The target was 4'-phosphopantetheinyl transferase from Nocardioides.

Target sequence: MTPTVHVAALWGSGHRAFQRARAEAYLADELCLSRVARLCVRCASPGHGRPVPLGASDAVHLSLAYAEDVVLVAWSSAPVGVDVERDAPGRGAGDYGDLRVWTRIEAIVKTSGEGLSREPVDLPELWTSPLPLPEGWVGTVACAVPAELSWRSGHPAHRGGPAAPPR

Starting minibinder sequence: MNKEIEKLIEEGLKKKGITLKEFKKLIRKSIKNHIKEDPDLTEEEIIELMAIAYLRAAAAGPVSKEELKEYVKGFYDEIIEELK

Predicted complex (target, then binder):
């Protein structure tokens, strides 16, 4: 009934292509996929667009987000979007204000999708959750339906996990 | 069979403001691009990729992933023949 939104943080520096490959490998292993591929439905490019799980036994939606030393991977049986930003000194004081607000908006936009519609995107009210990232990062996940968050820090070679309180 | 699937797809596309002709053009272009640019993808993977991506983006009607894969298979076969 209520889907779980899984989010994992994969820590480690690297340029975007390395981070993407690591995130895709993590998802393929976690979900038993043959691979993760991309397609931009507007321009037909394989080089960008949403990550698409191939070979999954059940429907699953994916989202990736990157900020310097971290890539977030999110997955759920329902449409999901995730965003993360580095909260460096002076960054959040700009014209756009609070990164909490920014990452929430971006997660919602990713969840709602760009699809083939020509309609301007109205920002729907979706379920969202802040992510328990360490100081210096701000992140949010969104889901198209009310959900439960399952957070984990899964990285084989790096440290820097979330400060998840015990409960 | 294909006609019934196309009718369902076209119904979903109307809600997005996209014609069936535009949709077919995008799928064909997507297949060609992936064959050319990602040689590690198998036929089955390309068909599944197209089905999942376009089902989520446009064909919101009652078409199943398996029905859309069958439809896309037709385009894939035509593209392979064209590339010979």
């Amino acid at each position: 009934m209520t889907p779980t939104v899984h989010v994992a943080a994969l820590w480690g520096s690297g340029h975007r292509a390395f981070q993407r490959a690591r995130a895709e490998a993590y998802l393929a292993d976690e979900l038993c996929l043959s691979r993760v591929a991309r397609l931009c439905v507007r321009c037909a490019s394989p080089g960008h667009g949403r990550p698409v799980p191939l070979g999954a036994s059940d429907a699953v939606h994916l989202s990736l987000a990157y900020a310097e030393d971290v890539v977030l991977v999110a997955w759920s049986s329902a449409p999901v979007g995730v965003d993360v930003e580095r909260d460096a000194p002076g960054r959040g004081a700009g014209d756009y204000g609070d990164l909490r607000v920014w990452t929430r908006i971006e997660a919602i936009v990713k969840t709602s999708g760009e699809g083939l519609s020509r309609e301007p995107v109205d920002l729907p009210e979706l379920w969202t959750s802040p992510l328990p990232l360490p100081e210096g990062w701000v992140g949010t996940v969104a889901c198209a339906v009310p959900a439960e968050l399952s957070w984990r820090s899964g990285h084989p070679a790096h440290r820097g996990g979330p400060a998840a309180p015990p409960r | 069979m294909n006609k019934e699937i196309e009718k369902l797809i076209e119904e979903g596309l109307k809600k997005k403001g996209i014609t069936l002709k535009e949709f077919k053009k995008l799928i064909r272009k997507s297949i060609k691009n992936h064959i050319k640019e990602d040689p590690d993808l198998t036929e089955e993977e390309i068909i599944e990729l197209m089905a999942i991506a376009y089902l989520r983006a446009a064909a919101a009607g009652p078409v199943s992933k398996e029905e859309l894969k069958e439809y896309v298979k037709g385009f894939y076969d035509e593209i392979i023949e064209e590339l010979k």

All structures and binding effects described here were computed, and none was measured.

Introduced into the binder in round 1, I18V+R56K lowered the predicted affinity. Binder R56, on helix 3, had hydrogen-bonded to the backbone of target V60 and rested against H61, whereas lysine only hydrogen-bonded to H61. Valine at loop position 18 still touched target L116. The lost backbone bond was a plausible cause, though neither mutation was tried alone.

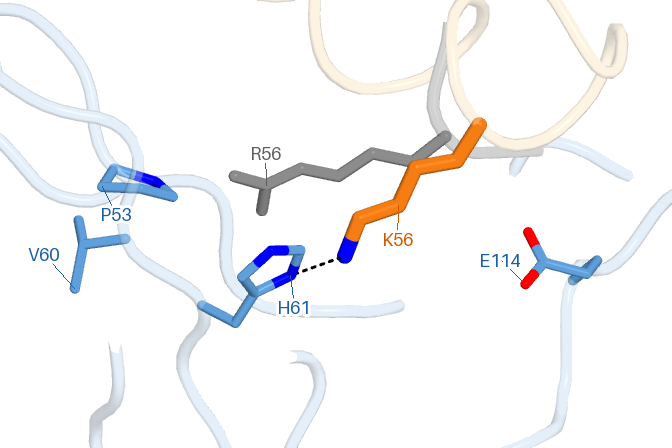
R56K near target V60 and H61, with the old side chain gray, the new one orange and target residues blue. Only one of the repeated predictions is pictured each time, with dashes for its possible hydrogen bonds; the text goes by what most predictions agree on, which may be fewer bonds.

Round 2 modeled L49A, which appeared to impair binding. This helix 3 leucine had lain across target strand residues A37, V52 and L54, which alanine hardly reached. The truncation probably left that hydrophobic patch poorly covered, and the starting design remained the parent.

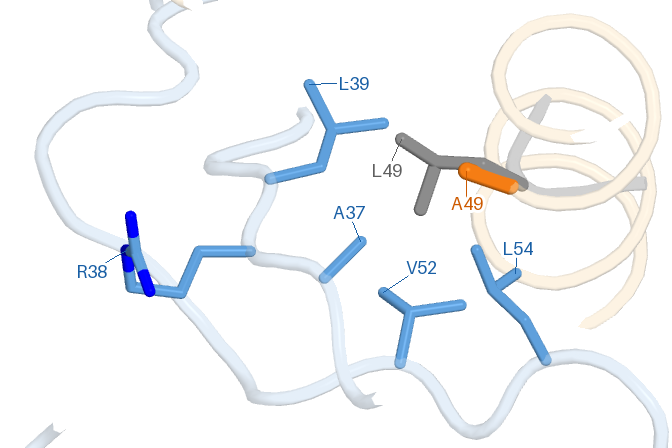
L49A opposite target A37, V52 and L54.

Predicted binding rose in round 3 with E45Q+A59P, and the pair became part of the parent. On helix 3, glutamine kept the glutamate's hydrogen bond to target S34 and its contact with L54, but gave up the salt bridge to R35. Loop position 59 made no lasting contact before or after, while binder E22 gained a salt bridge to target R118. Proline may have stiffened the loop, but the contacts offered no clear explanation.

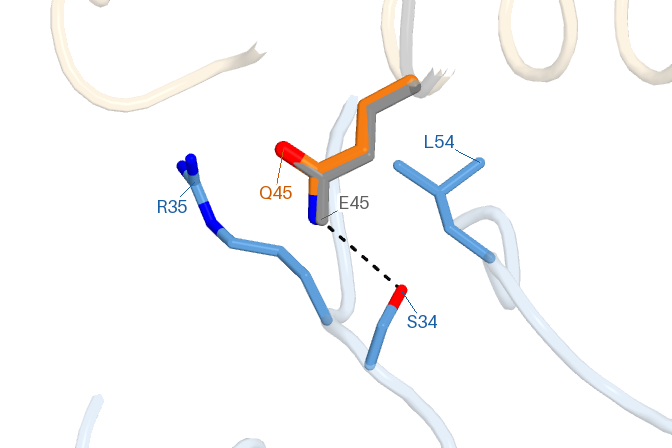
E45Q beside target S34, R35 and L54.

Added in round 4, H34V improved the computed affinity and was carried forward. The helix 2 histidine had hydrogen-bonded to the backbone of target R38 and touched L39 and P46. Valine kept only the P46 contact, but binder L49 now reached target R38 and L39. A smaller, nonpolar side chain may have let the helices settle better, outweighing the lost hydrogen bond.

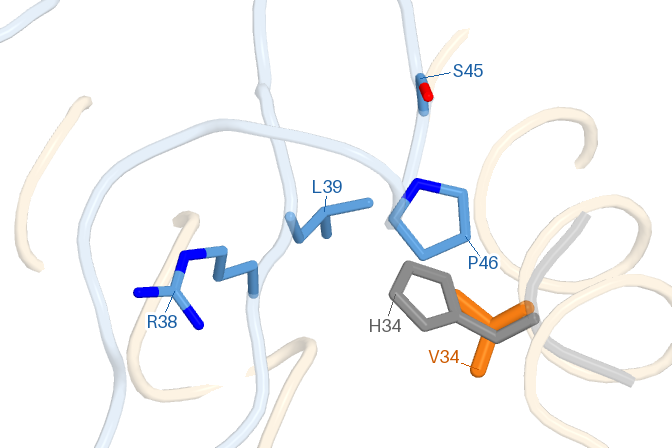
H34V with target R38, L39 and P46.

The model for round 5 carried D38V+L49V, which appeared to leave binding unaffected, so the parent stayed. Binder loop position 38 traded a salt bridge with target R35 for contact with P46, and binder D40 picked up a bridge to that arginine. Valine at 49 retained only target V52, losing A37, R38 and L39. The new loop contacts may have offset the thinner packing.

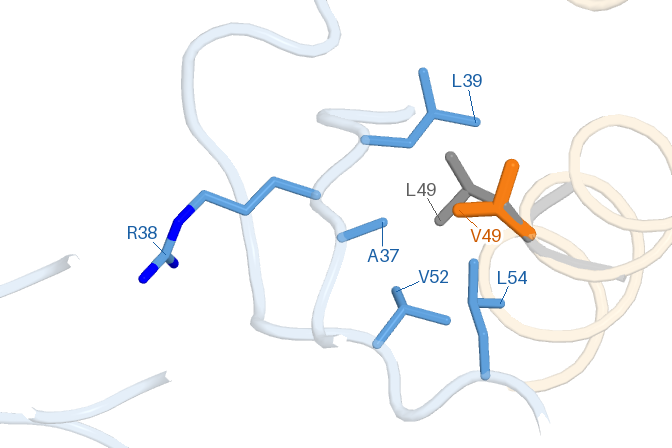
L49V facing target A37, R38, L39 and V52.

Given D40W in round 6, predicted binding stayed level, and the mutation was not kept. The loop aspartate had only grazed target R35, and tryptophan found no regular partner, so its large ring apparently had nothing to bury against.

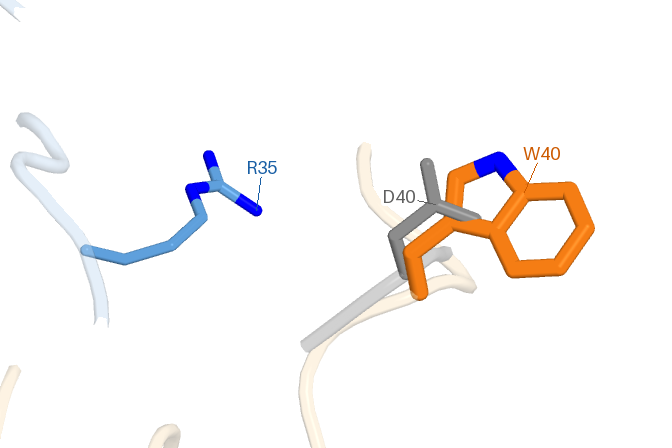
D40W near target R35.

Placed in helix 1 in round 7, K15V conserved the predicted affinity and was also set aside. Lysine had merely brushed target E119 and valine made no lasting contact, as would fit a peripheral position.

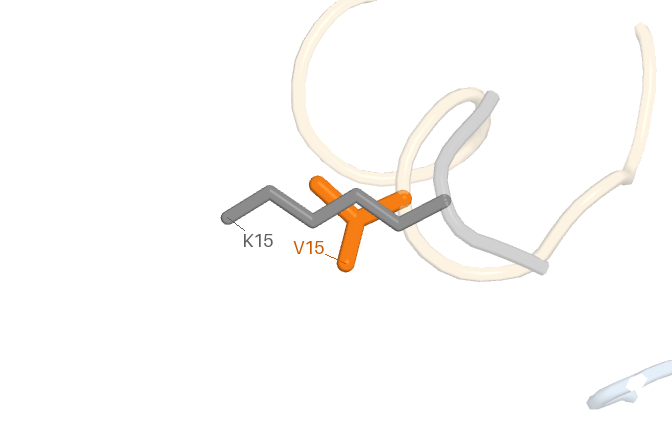
K15V, with no target residue near enough to draw.

Round 8 modeled Y54F on helix 3, with no apparent effect on binding and no change of parent. Phenylalanine kept the tyrosine's contacts with target L39 and V41 and lost the one with L116. The hydroxyl seemed dispensable against these aliphatic side chains.

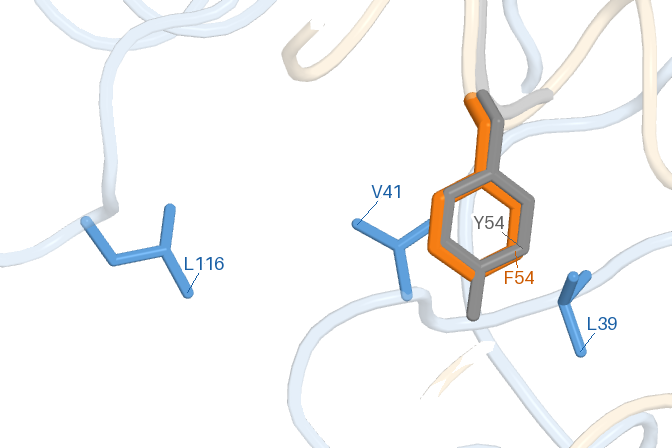
Y54F among target L39, V41 and L116.

Computed binding held steady with E22K in round 9, and the parent was retained. Reversing this helix 2 charge removed the salt bridge to target R118, and the binder's backbone hydrogen bonds to target L116 and R118 went too. That stretch of the target evidently contributed little overall.

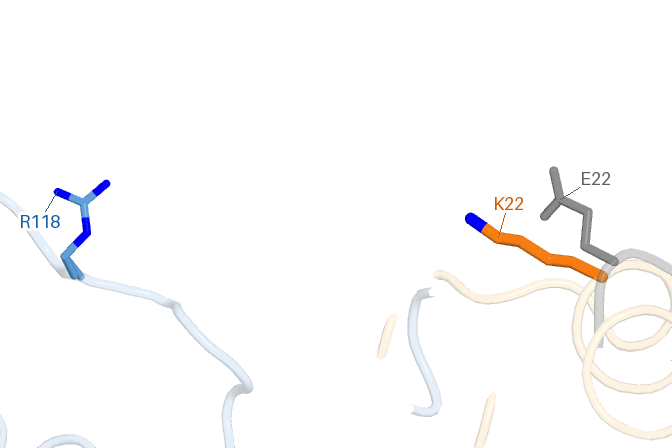
E22K near target R118.

Introduced together in round 10, E37D+A53F left the predicted affinity about the same and were not adopted. Aspartate on helix 2 still met target P46. On helix 3, alanine had touched only target L39, while phenylalanine also reached C40, V41, R50 and V52. However, binder L49 and Y54 lost contacts, so the ring may have redistributed packing more than it added to it.

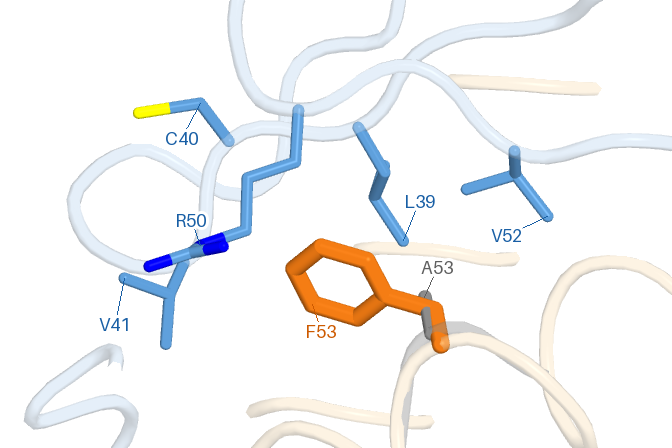
A53F against target L39, C40, V41, R50 and V52.

Round 11 modeled I18Q+E48A, which appeared to impair binding severely. In the parent, I18 touched target L116, while E48 on helix 3 lay against target L54 and hydrogen-bonded to the G55 backbone. The mutant could not be placed reliably on the target, leaving no new contacts to interpret. Losing the glutamate's anchor was a reasonable suspicion, but the two effects could not be separated.

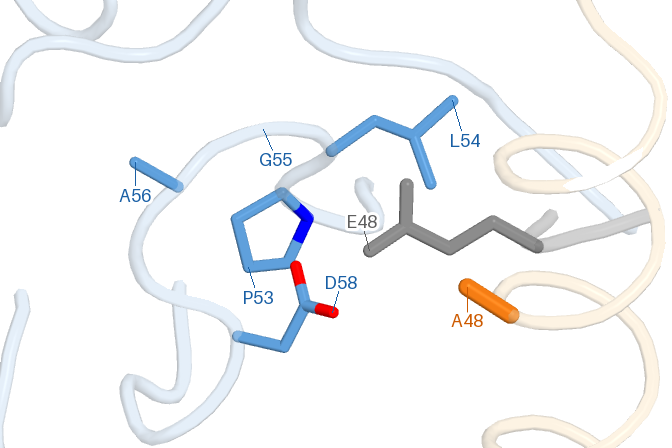
E48A near target L54 and G55.

Predicted binding dropped with A53I in round 12. Isoleucine added target V52 to the existing L39 contact, but binder L49 and Y54 both lost their hold on target L39. Since the larger phenylalanine had been tolerated alongside E37D, size alone seemed an unlikely cause. Branching close to the helix backbone may have been the difficulty.

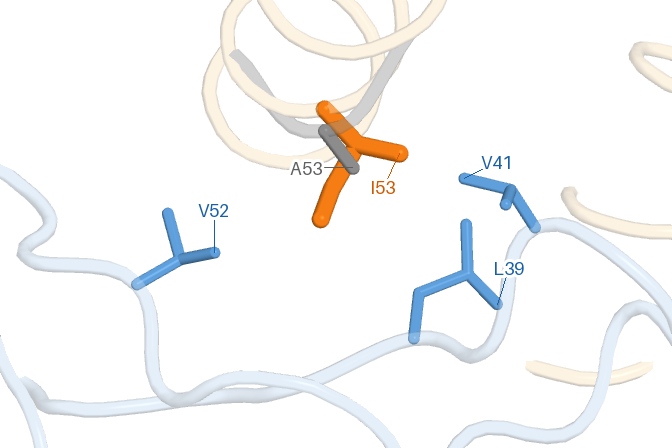
A53I beside target L39, V41 and V52.

Put into the binder in round 13, D38N conserved the computed affinity, and the parent stood. The loop's salt bridge to target R35 became a hydrogen bond, and binder D40 again formed a bridge to that arginine, perhaps covering for the missing charge.

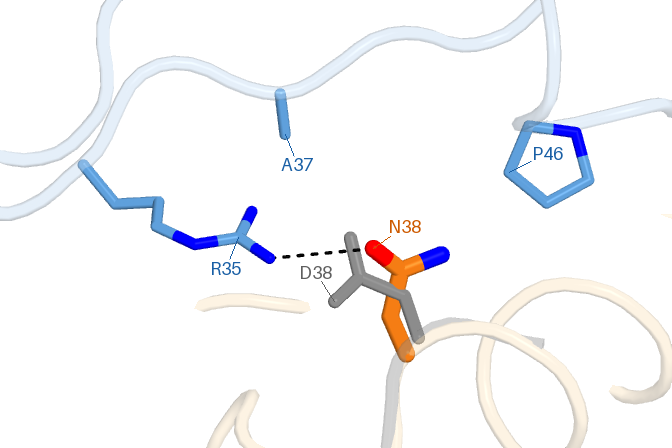
D38N with target R35, A37 and P46.

The model in round 14 carried K16A+L41N, which appeared to leave binding unchanged, and neither was kept. Alanine on helix 1 preserved the contact with target S117 and the main-chain hydrogen bond to R118, which needed no lysine side chain. Binder loop position 41 switched from leaning on target R35 to hydrogen-bonding with it, apparently a fair exchange.

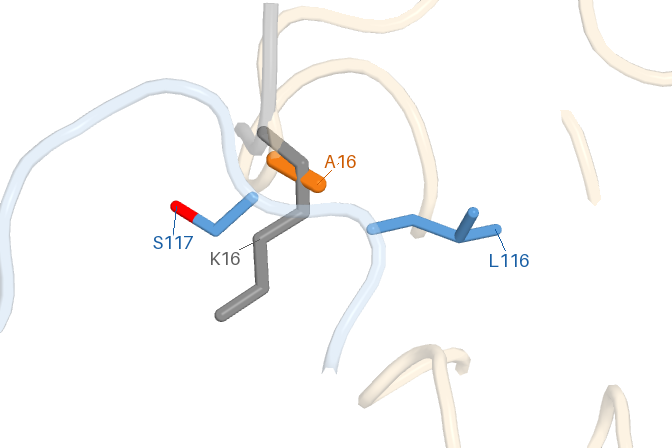
K16A near target L116 and S117.

With K16R+L49F in round 15, predicted binding fell. Arginine added packing and a backbone hydrogen bond at target L116, and phenylalanine added target L54 to the leucine's partners. Meanwhile, binder Q45 lost target S34 and L54. The ring may have crowded its helix neighbor, although the paired mutations left the cause uncertain.

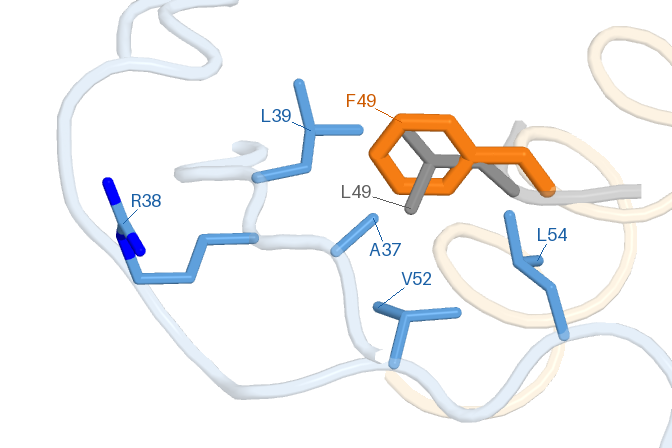
L49F over target A37, R38, L39, V52 and L54.

Introduced in round 16, N33I+E48T compromised the predicted affinity. Binder N33 on helix 2 had hydrogen-bonded to the backbone of target A44, as binder E48 had to that of target G55. Both bonds disappeared, leaving isoleucine against target A44 and P46 and threonine against L54. Packing alone apparently could not replace one or both of them.

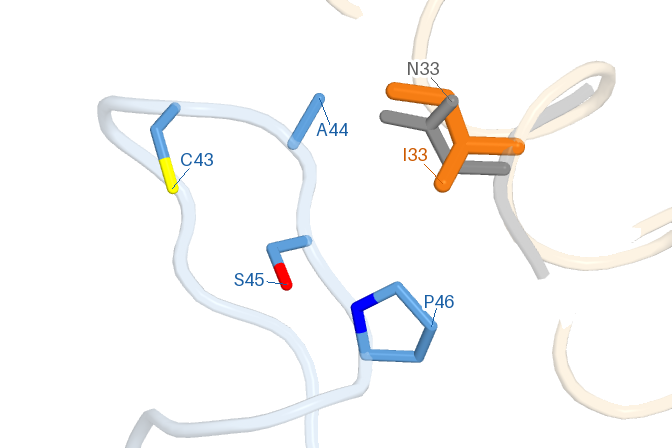
N33I alongside target A44 and P46.

Round 17 modeled I18K+A57Q, which appeared to enhance binding, and both mutations were kept. At the end of helix 3, alanine had touched target V41 and shared a main-chain hydrogen bond with L116. Glutamine still touched V41 but hydrogen-bonded instead to the backbone of target L39 and V41. Lysine lost the isoleucine's contact with target L116, and binder K16 and E22 let go of target R118. The glutamine's new bonds were the likelier source of the gain, though it was never tested alone.

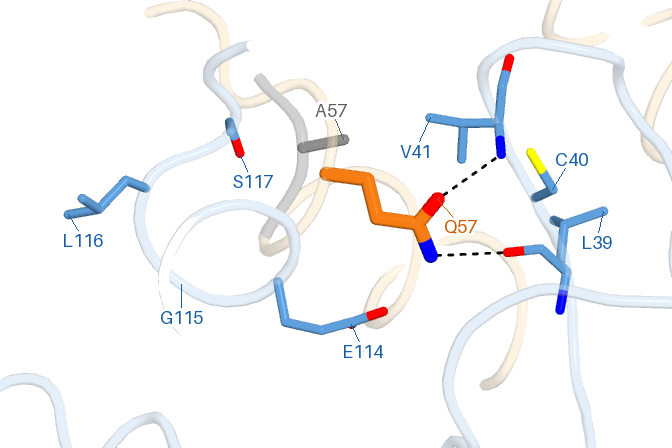
A57Q with target L39, V41 and L116.

The best design overall carried I18K+H34V+E45Q+A57Q+A59P and was predicted to bind far better than the starting one.

Final sequence: MNKEIEKLIEEGLKKKGKTLKEFKKLIRKSIKNVIKEDPDLTEEQIIELMAIAYLRQAPAGPVSKEELKEYVKGFYDEIIEELK

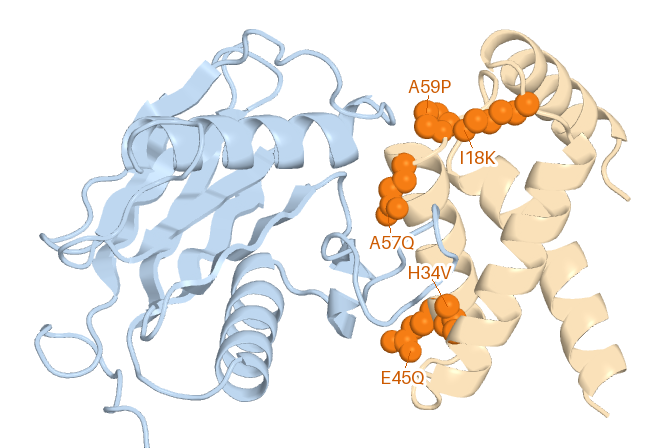
The final complex, with the target pale blue, the binder pale orange and side chains that differ from the start as orange spheres.

The predictions favored a binder whose helices 2 and 3 covered target L39, V41, P46, V52 and L54 with well-fitted, largely nonpolar side chains. On the binder, that meant leucine at 49, compact valine at 34, alanine at 53 and an aromatic ring at 54. Around these, the favored design had polar side chains reaching the target's backbone: binder N33 to target A44, E48 to G55, R56 to V60, and Q57 to L39 and V41. The evidence for each of those bonds came from paired mutations, as did the support for binder K18, Q45 and P59.

The models argued against alanine at binder position 49, possibly phenylalanine there too, isoleucine at 53, and removing the backbone-binding groups at 33, 48 and 56. They were largely indifferent to the changes tried at binder positions 15, 22, 38, 40 and 41, which suggested that salt bridges to target R35 and R118 deserved less attention than snug packing and hydrogen bonds to the target's exposed backbone.